# Fitting a nanobody to an arginine-rich helical surface

A surface crowded with arginines and lysines poses a chemical problem: a binder must accommodate their charged tips while also covering the greasy side chains between them. The site here was such a surface, on a sensor of an ECF-type sigma factor from Persicobacter.

Target sequence: MKRQFITNSIKTIFVLMFCSTIQLSFAQGNNREKIHNYKVAYFTEQLDLSSQDAEVFWPVYNKMNKEAETLRRQMRRLVEDIKTGNYADKEEQGLQEVFELKTREVDIQKKYLSEMAEALDAGIALQVPILEAEFRRKLLKNAENRKRGGSRNK

Starting nanobody: DVQLVESGGGSVQAGGSLRLSCAASGRTGDIVDYAWFRQAPGKEREFVVAISANGGDTSYADSVKGRFTISVDNAKDTVYLQMNSLKPEDTAVYYCAALSFFVDFEEYEVYWGLGTQVTVSS

Here is the predicted structure of the unmutated complex.
């Protein structure tokens, strides 16, 4: 038995092994890979995911994020159309479309958090929104005032 | 890029109130969280408060709970910090921060303002 397994808890060993696999898959993006690996490590530890639970959790969580991404794109388009006056004289329709997109946001969360609850347990599913907010706060607390994102797009 | 501009800082006596504002401009549509940090002379920058961009979730440092309130006005892309019952210990430069998430790249970016001075005299 080598020392690399002794220096870490079982949870830490699983996280490191999982993170190593992800790093190999995303070797191109330094900052993106670091933040992604941090998220995986944080969620795995806080949810106390076994190796078996992680194999169920991550595919479901990733599907939820993928559907949420599509919805966020639609919301951005709607907001931009409203800001540029495309809903002038159609304010009531615009309001209904806002309601529809917000309803779909809730439906996505219900679908996948319910799937997590069935496949794993409700305690894990209940913690997901909490951990998402906490992860964002950790990124803010650890941030350095050195990254500008020097995009020419603006 | 996101630019953040703080305002509303100044001097006040202990027990007084101030309201800070932070106006965001640029690519604000990807902002997921706003926060306030502060840095007193000779100390490290410390977390004060954060709010999700949709306004639904807030987090306060213990030292400011019950005295400070964060809010967001997305129509103006502006976040506010209402500071009540101010103490000399609240004297610091207050920095606005924004966290953006770029879904297409699975990438987070943090943007900072230049800060606004708050001075609380006893």
């Amino acid at each position: 038995m080598k020392r690399q397994f002794i220096t870490n808890s079982i949870k830490t060993i699983f996280v490191l092994m999982f993170c190593s696999t992800i790093q190999l898959s995303f070797a191109q993006g330094n900052n993106r890979e670091k933040i992604h690996n941090y998220k995986v490590a944080y969620f795995t530890e806080q949810l106390d995911l076994s190796s078996q639970d992680a194999e169920v959790f991550w595919p479901v969580y990733n599907k939820m994020n993928k559907e949420a991404e599509t919805l966020r794109r639609q919301m951005r388009r709607l907001v931009e159309d409203i800001k540029t006056g495309n809903y002038a004289d159609k304010e009531e329709q615009g309001l209904q479309e806002v309601f529809e997109l917000k309803t779909r946001e809730v439906d996505i969360q219900k679908k996948y958090l319910s799937e997590m609850a069935e496949a794993l347990d409700a305690g894990i599913a209940l913690q997901v929104p909490i951990l998402e907010a906490e992860f964002r706060r950790k990124l803010l607390k650890n941030a350095e005032n050195r990254k500008r994102g020097g995009s020419r797009n603006k | 890029d996101v630019q953040l501009v703080e305002s509303g800082g100044g001097s006040v006596q202990a027990g007084g109130s101030l309201r800070l504002s932070c106006a965001a401009s640029g690519r604000t549509g990807d902002i997921v969280d706003y926060a306030w940090f502060r840095q007193a002379p000779g100390k490290e920058r410390e977390f004060v408060v954060a709010i999700s961009a949709n306004g639904g979730d807030t987090s306060y440092a213990d030292s400011v709970k019950g005295r400070f309130t964060i809010s967001v006005d997305n129509a103006k892309d502006t976040v506010y910090l209402q500071m009540n019952s101010l103490k000399p210990e609240d004297t610091a430069v207050y920095y606005c921060a924004a966290l953006s998430f770029f879904v297409d790249f699975e990438e987070y970016e943090v943007y900072w303002g230049l800060g606004t001075q708050v001075t609380v005299s006893s």

All structures and binding outcomes below were computed, and none was measured. Numbering runs sequentially along each chain rather than following an antibody scheme. Each design was built on, and compared with, the running best.

## Around the target's R136, R137 and L140

The first design combined A35→S, D57→S, T58→A and L99→N. The binder's A35 had rested on the target's L140, D57 had formed a salt bridge with R137, and L99 had lain against R136, L139 and L140. T58 had no stable partner. With these substitutions, binding was predicted to be far poorer. No reliable pose emerged, plausibly because a hydrophobic patch turned polar just as a charge pair disappeared.

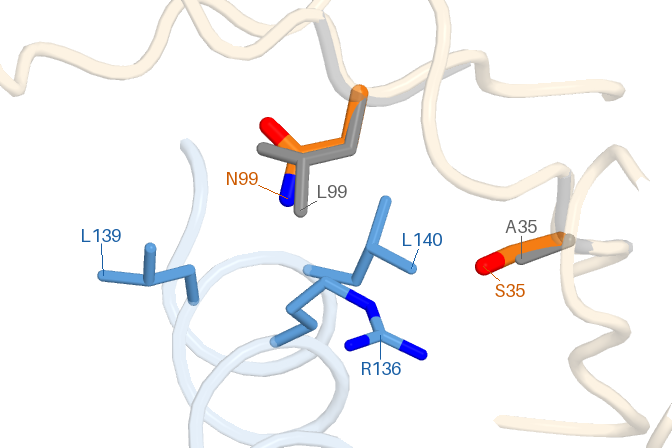
L99→N and A35→S overlaid on the earlier pose near the target's R136, L139 and L140, with old side chains gray, new ones orange and target residues blue. Dashes in these pictures mark polar contacts in a single prediction; the text follows the consensus of the predictions, so the two can differ.

Next came V32→I, D57→T, F105→R and Y111→E. The binder's V32 had touched the target's R136, D57 had paired with R137, and the backbone of F105 had hydrogen-bonded to R32. Y111 made no lasting contact. Predicted affinity fell sharply, and the binder could not be placed confidently. Removing an acid and adding an arginine may both have suited this basic surface poorly.

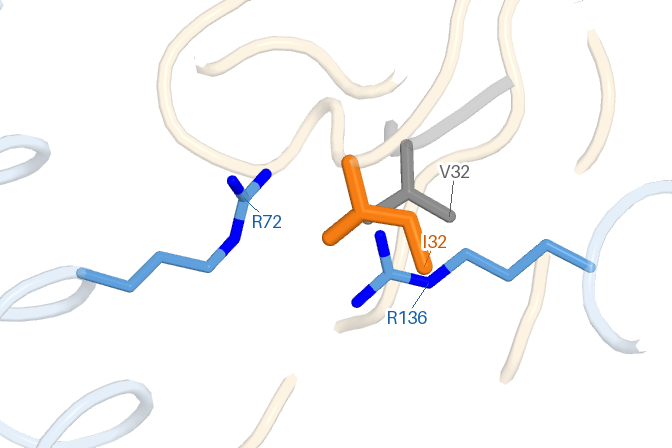
V32→I beside the target's R72 and R136.

Another design carried A35→N, A97→Y, A98→H and E109→H. The binder's A35 had sat against the target's L140 and A97 had grazed it, while the other two lacked steady contacts. This variant was modelled as binding far worse, with no dependable pose. Larger side chains may have crowded the space around L140.

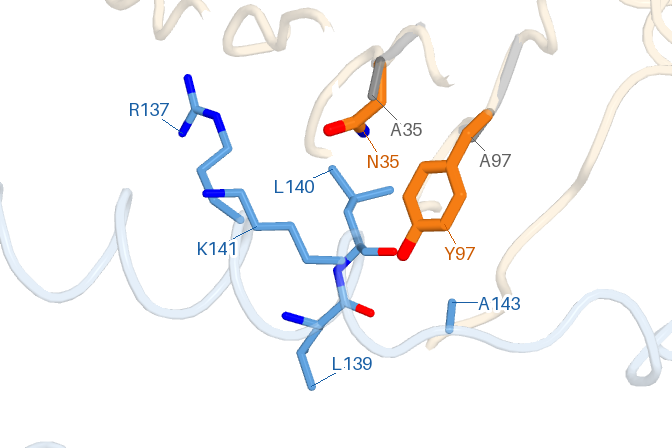
A97→Y and A35→N overlaid on the earlier pose near the target's L139, L140 and K141.

## CDR3 and its neighbouring loops

F105→Y was tried alone, at the binder position whose backbone bonded to the target's R32. It was about neutral for predicted binding and was not kept. Y105 lay against R32 instead, as did the binder's E107, so one kind of contact seemed to have been traded for another.

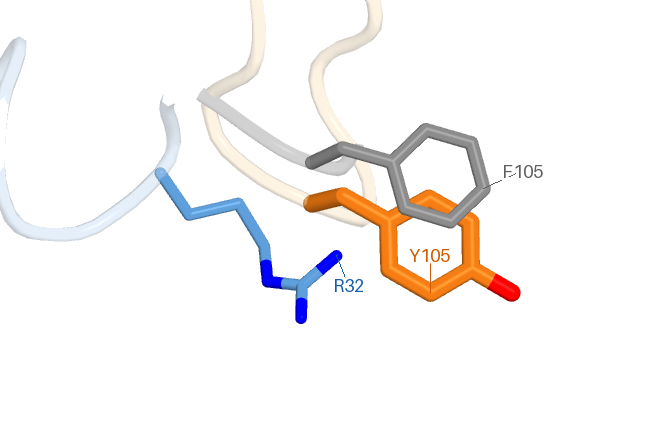
F105→Y next to the target's R32.

D33→A, I51→G, S59→I and Y111→W followed. The binder's D33 had contacted the target's L140 and formed a salt bridge with R136. S59 had only brushed R137, and I51 and Y111 had no regular partners. The computed verdict was strongly affinity-reducing, without a trustworthy pose. The missing D33 charge was one suspect, although glycine at 51 could also have loosened the nanobody's fold.

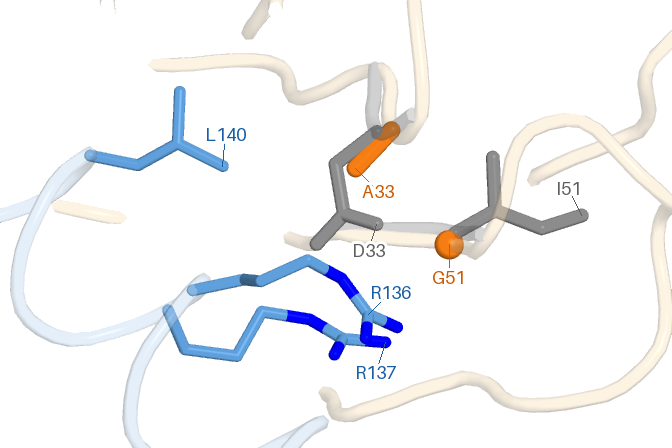
D33→A and I51→G overlaid on the earlier pose near the target's R136, R137 and L140.

D33→P was then combined with Y108→Q, E109→G and Y111→I. Besides the binder's D33 link to R136, this altered Y108, which had covered the target's I35, F135 and L139. The other two had no steady contacts. Binding was expected to be much poorer, and no convincing pose formed. Losing both a salt bridge and an aromatic cover could explain that.

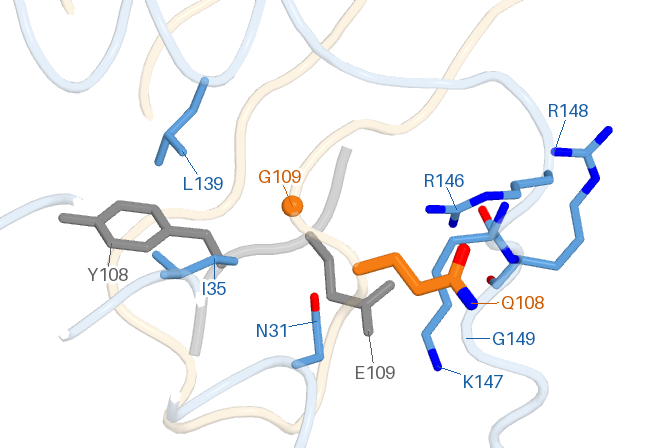
Y108→Q and E109→G overlaid on the earlier pose near the target's I35, L139 and R146.

F102→S replaced a binder ring that had no consistent contact with the target. Predicted affinity increased, and this became the running best. Serine made no steady contact either, but the pose shifted: the binder's E107 settled against the target's R32, while its R27 came close to the like-charged R76. These contacts did not clearly explain the gain. Perhaps the smaller residue let CDR3 sit differently.

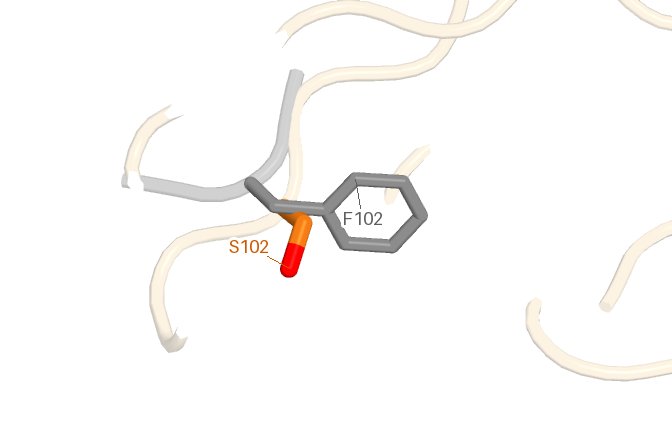
F102→S, with the earlier binder overlaid on the new pose and no target residue close enough to draw.

## The target's R32 and I35, and the helix carrying R76

The next design added Y34→L, S102→Y, E107→D and Y108→F. The binder's Y34 and S102 had no stable contacts, E107 had leaned on the target's R32, and Y108 had covered I35, F135 and L139. This variant bound worse in the model and was dropped. In a shifted pose, D107 merely skimmed the target's Q28, F108 kept I35 and L139, and the binder's F101 reached L139. L34 and Y102 found no partners. Restoring a ring at 102 may have undone the earlier gain, though this was not isolated.

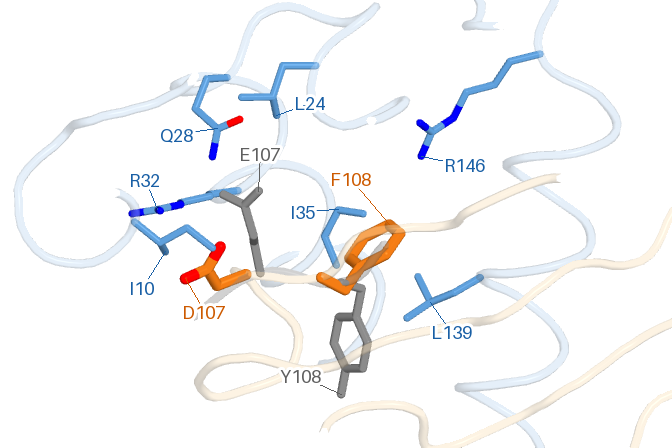
Y108→F and E107→D near the target's Q28, R32, I35 and L139.

E107→D and Y108→F were also tried with G29→Y and F105→Y, starting from the same contacts at 107 and 108. The binder's G29 had no steady partner, and F105 by now only grazed the target's R32. The combination was favorable for predicted binding, and all four were carried forward.

Y29 spread across the target's M75, R76 and V79. D107 hydrogen-bonded to N31, F108 held I35 and L139, and Y105 still just brushed R32. As the pose moved, the binder's L99 gained contact with L139 and its V103 backbone bonded to R73, while framework F37 left L140. The new aromatic contact at 29 was an appealing explanation, but no substitution could be credited alone.

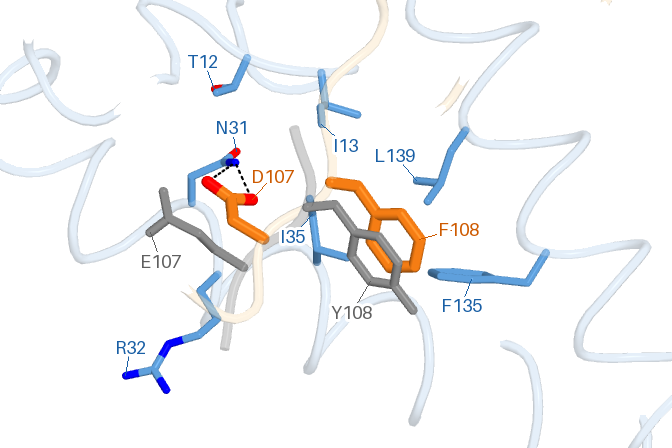
Y108→F and E107→D near the target's N31, R32, I35 and L139.

## Between the target's E69 and R136

F101→M changed a binder residue that had only lightly touched the target's E69 and R72. The model rated it affinity-enhancing, making it the running best. M101 lay against R136, where a flexible chain probably fitted the arginine's hydrocarbon stem better than a rigid ring. The pose shifted too, moving the binder's V103 backbone bond from R73 to R72. Its D104 exchanged salt bridges with R73 and R76 for one with R32, and approached the like-charged E69.

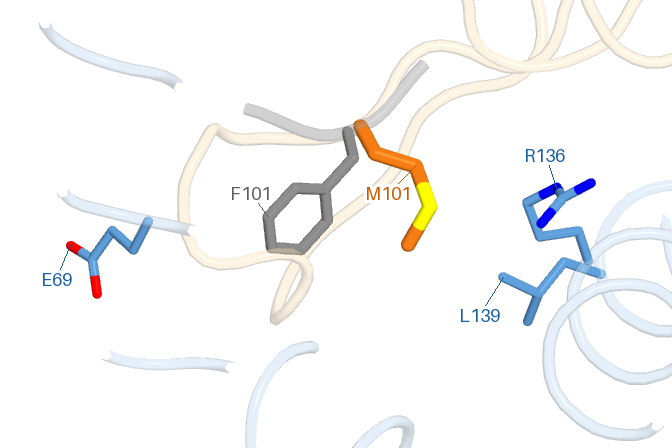
F101→M among the target's E69, R136 and L139.

Y105→F removed the hydroxyl from a binder ring that now rested on the target's R72. Binding was predicted to be poorer, so tyrosine stayed. F105 still touched R72, leaving the loss unexplained by contacts. Since the reverse swap had been neutral earlier, any benefit of the hydroxyl apparently depended on the pose.

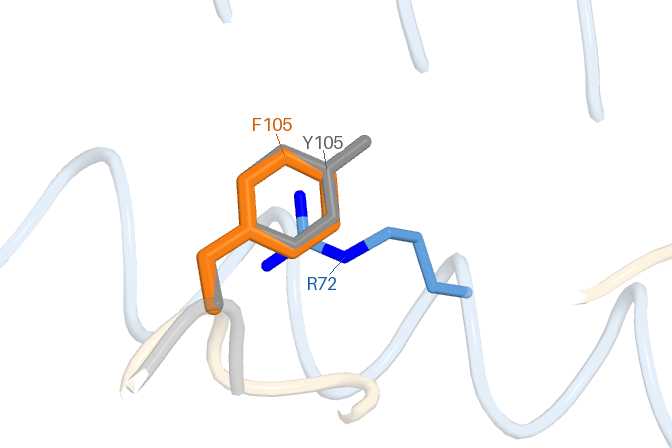
Y105→F beside the target's R72.

## The target's R137 and the R72–K83 stretch

D33→G, I51→L, D57→H and S59→D came together. The binder's D33 now paired with the target's R136 and R137 and touched L140. D57 held R137 through a salt bridge and a backbone hydrogen bond, while I51 and S59 grazed it. Expected affinity dropped steeply, and no credible pose remained. The new acid at 59 apparently could not make up for those removed.

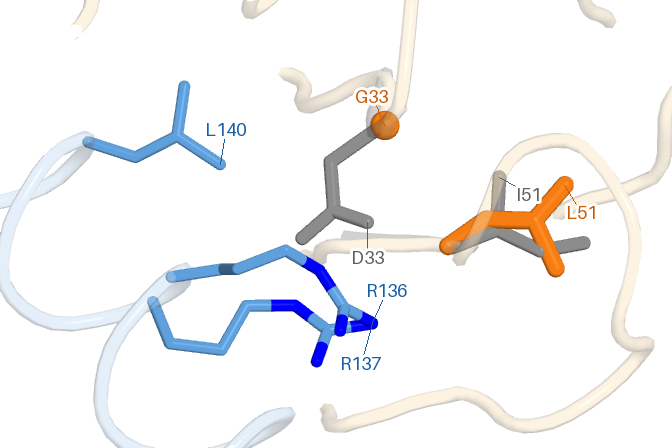
D33→G and I51→L overlaid on the earlier pose near the target's R136, R137 and L140.

G26→L altered a binder glycine in faint contact with the target's K83. The variant was computed to bind worse and was discarded. Leucine found no stable partner, even though the binder's R27 moved away from the like-charged R76. The contacts offered no clear reason, but CDR1 may have needed glycine's flexibility.

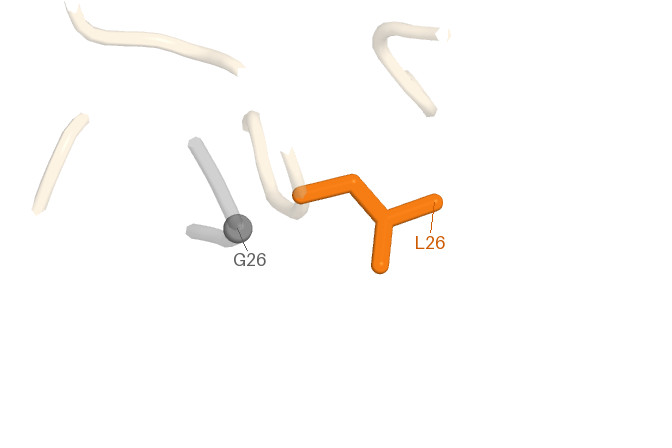
G26→L, with no target residue close enough to draw.

V103→D put an acid where the binder's valine had touched the target's E69, R72 and R73 and bonded to R72 through its backbone. It was roughly neutral for predicted binding and was not adopted. D103 formed salt bridges with R73 and R76, and the binder's Y29 and M101 reached R72. However, D33 and M101 lost their packing against R136, and D104 lost its packing against E69. Gains and losses seemed to cancel.

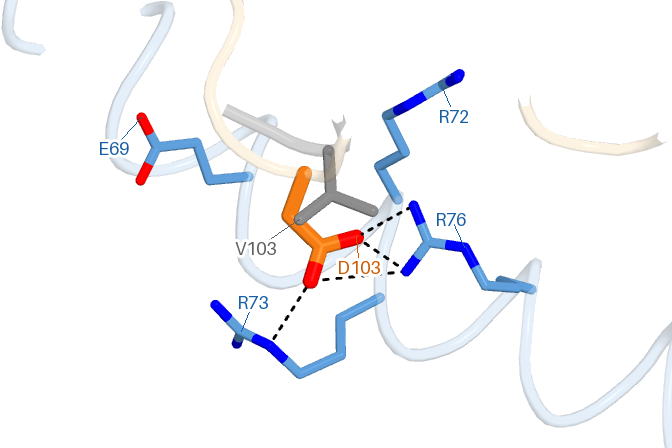
V103→D among the target's E69, R72, R73 and R76.

Y29→S was combined with Y34→V, Y105→F and V110→I. The binder's Y29 had covered the target's M75, R76 and V79, Y105 had rested on R72, and V110 on L140. Y34 had no steady contact. The prediction was a large reduction in affinity.

S29 retained only V79, F105 just skimmed R32 and E69, and V34 remained unpartnered. In the shifted pose, I110 touched L140 and A143 and the binder's D104 regained R73, but its A35, M101 and V103 lost contact with L140, R136 and E69, respectively. Shrinking residue 29 probably added to the cost already seen for Y105→F.

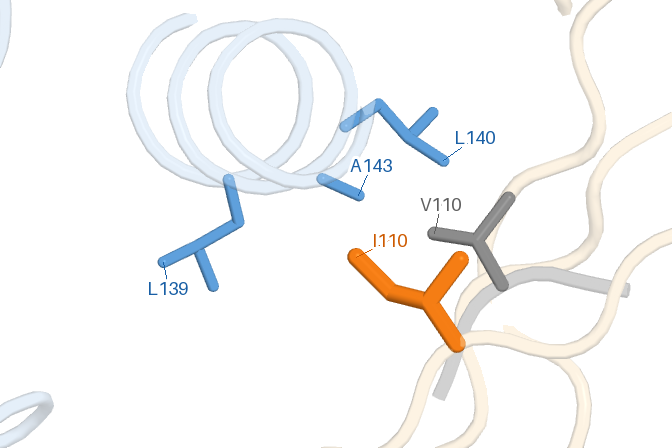
V110→I near the target's L139, L140 and A143.

## What this surface wants

The overall best design carried G29→Y, F101→M, F102→S, F105→Y, E107→D and Y108→F. It was predicted to bind far better than the start, with moderate confidence in its interface.

Its sequence: DVQLVESGGGSVQAGGSLRLSCAASGRTYDIVDYAWFRQAPGKEREFVVAISANGGDTSYADSVKGRFTISVDNAKDTVYLQMNSLKPEDTAVYYCAALSMSVDYEDFEVYWGLGTQVTVSS

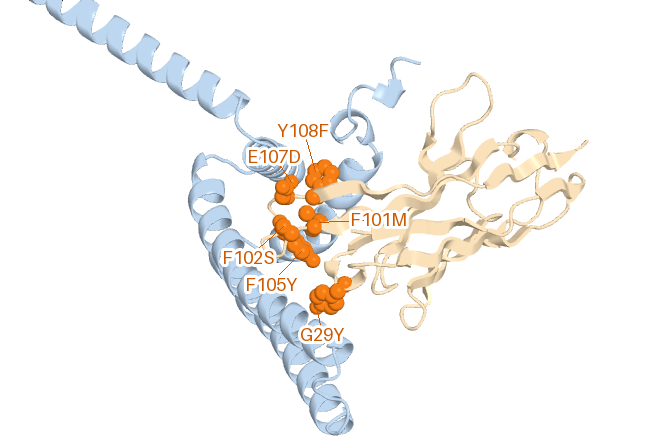
The whole final complex, with the target pale blue, the binder pale orange and side chains that differ from the start as orange spheres.

The predictions favored acids at binder positions 33 and 57, facing the target's R136 and R137, alongside a small A35 and hydrophobic L99 against L140. That support came from combined substitutions, so the individual contributions remained uncertain. The favored design also placed D30 against the target's R76, D104 against R32, and aromatic rings at 29 over M75 and V79 and at 108 over I35 and L139.

Single substitutions gave the clearest predicted preferences in the binder: methionine at 101 against the target's R136, serine rather than phenylalanine at 102, tyrosine at 105 against R72, and glycine rather than leucine at 26. The models argued against stripping the acids near R136 and R137, or putting bulky or polar groups against L140. Extra salt bridges did not guarantee a predicted gain when packing was lost in exchange.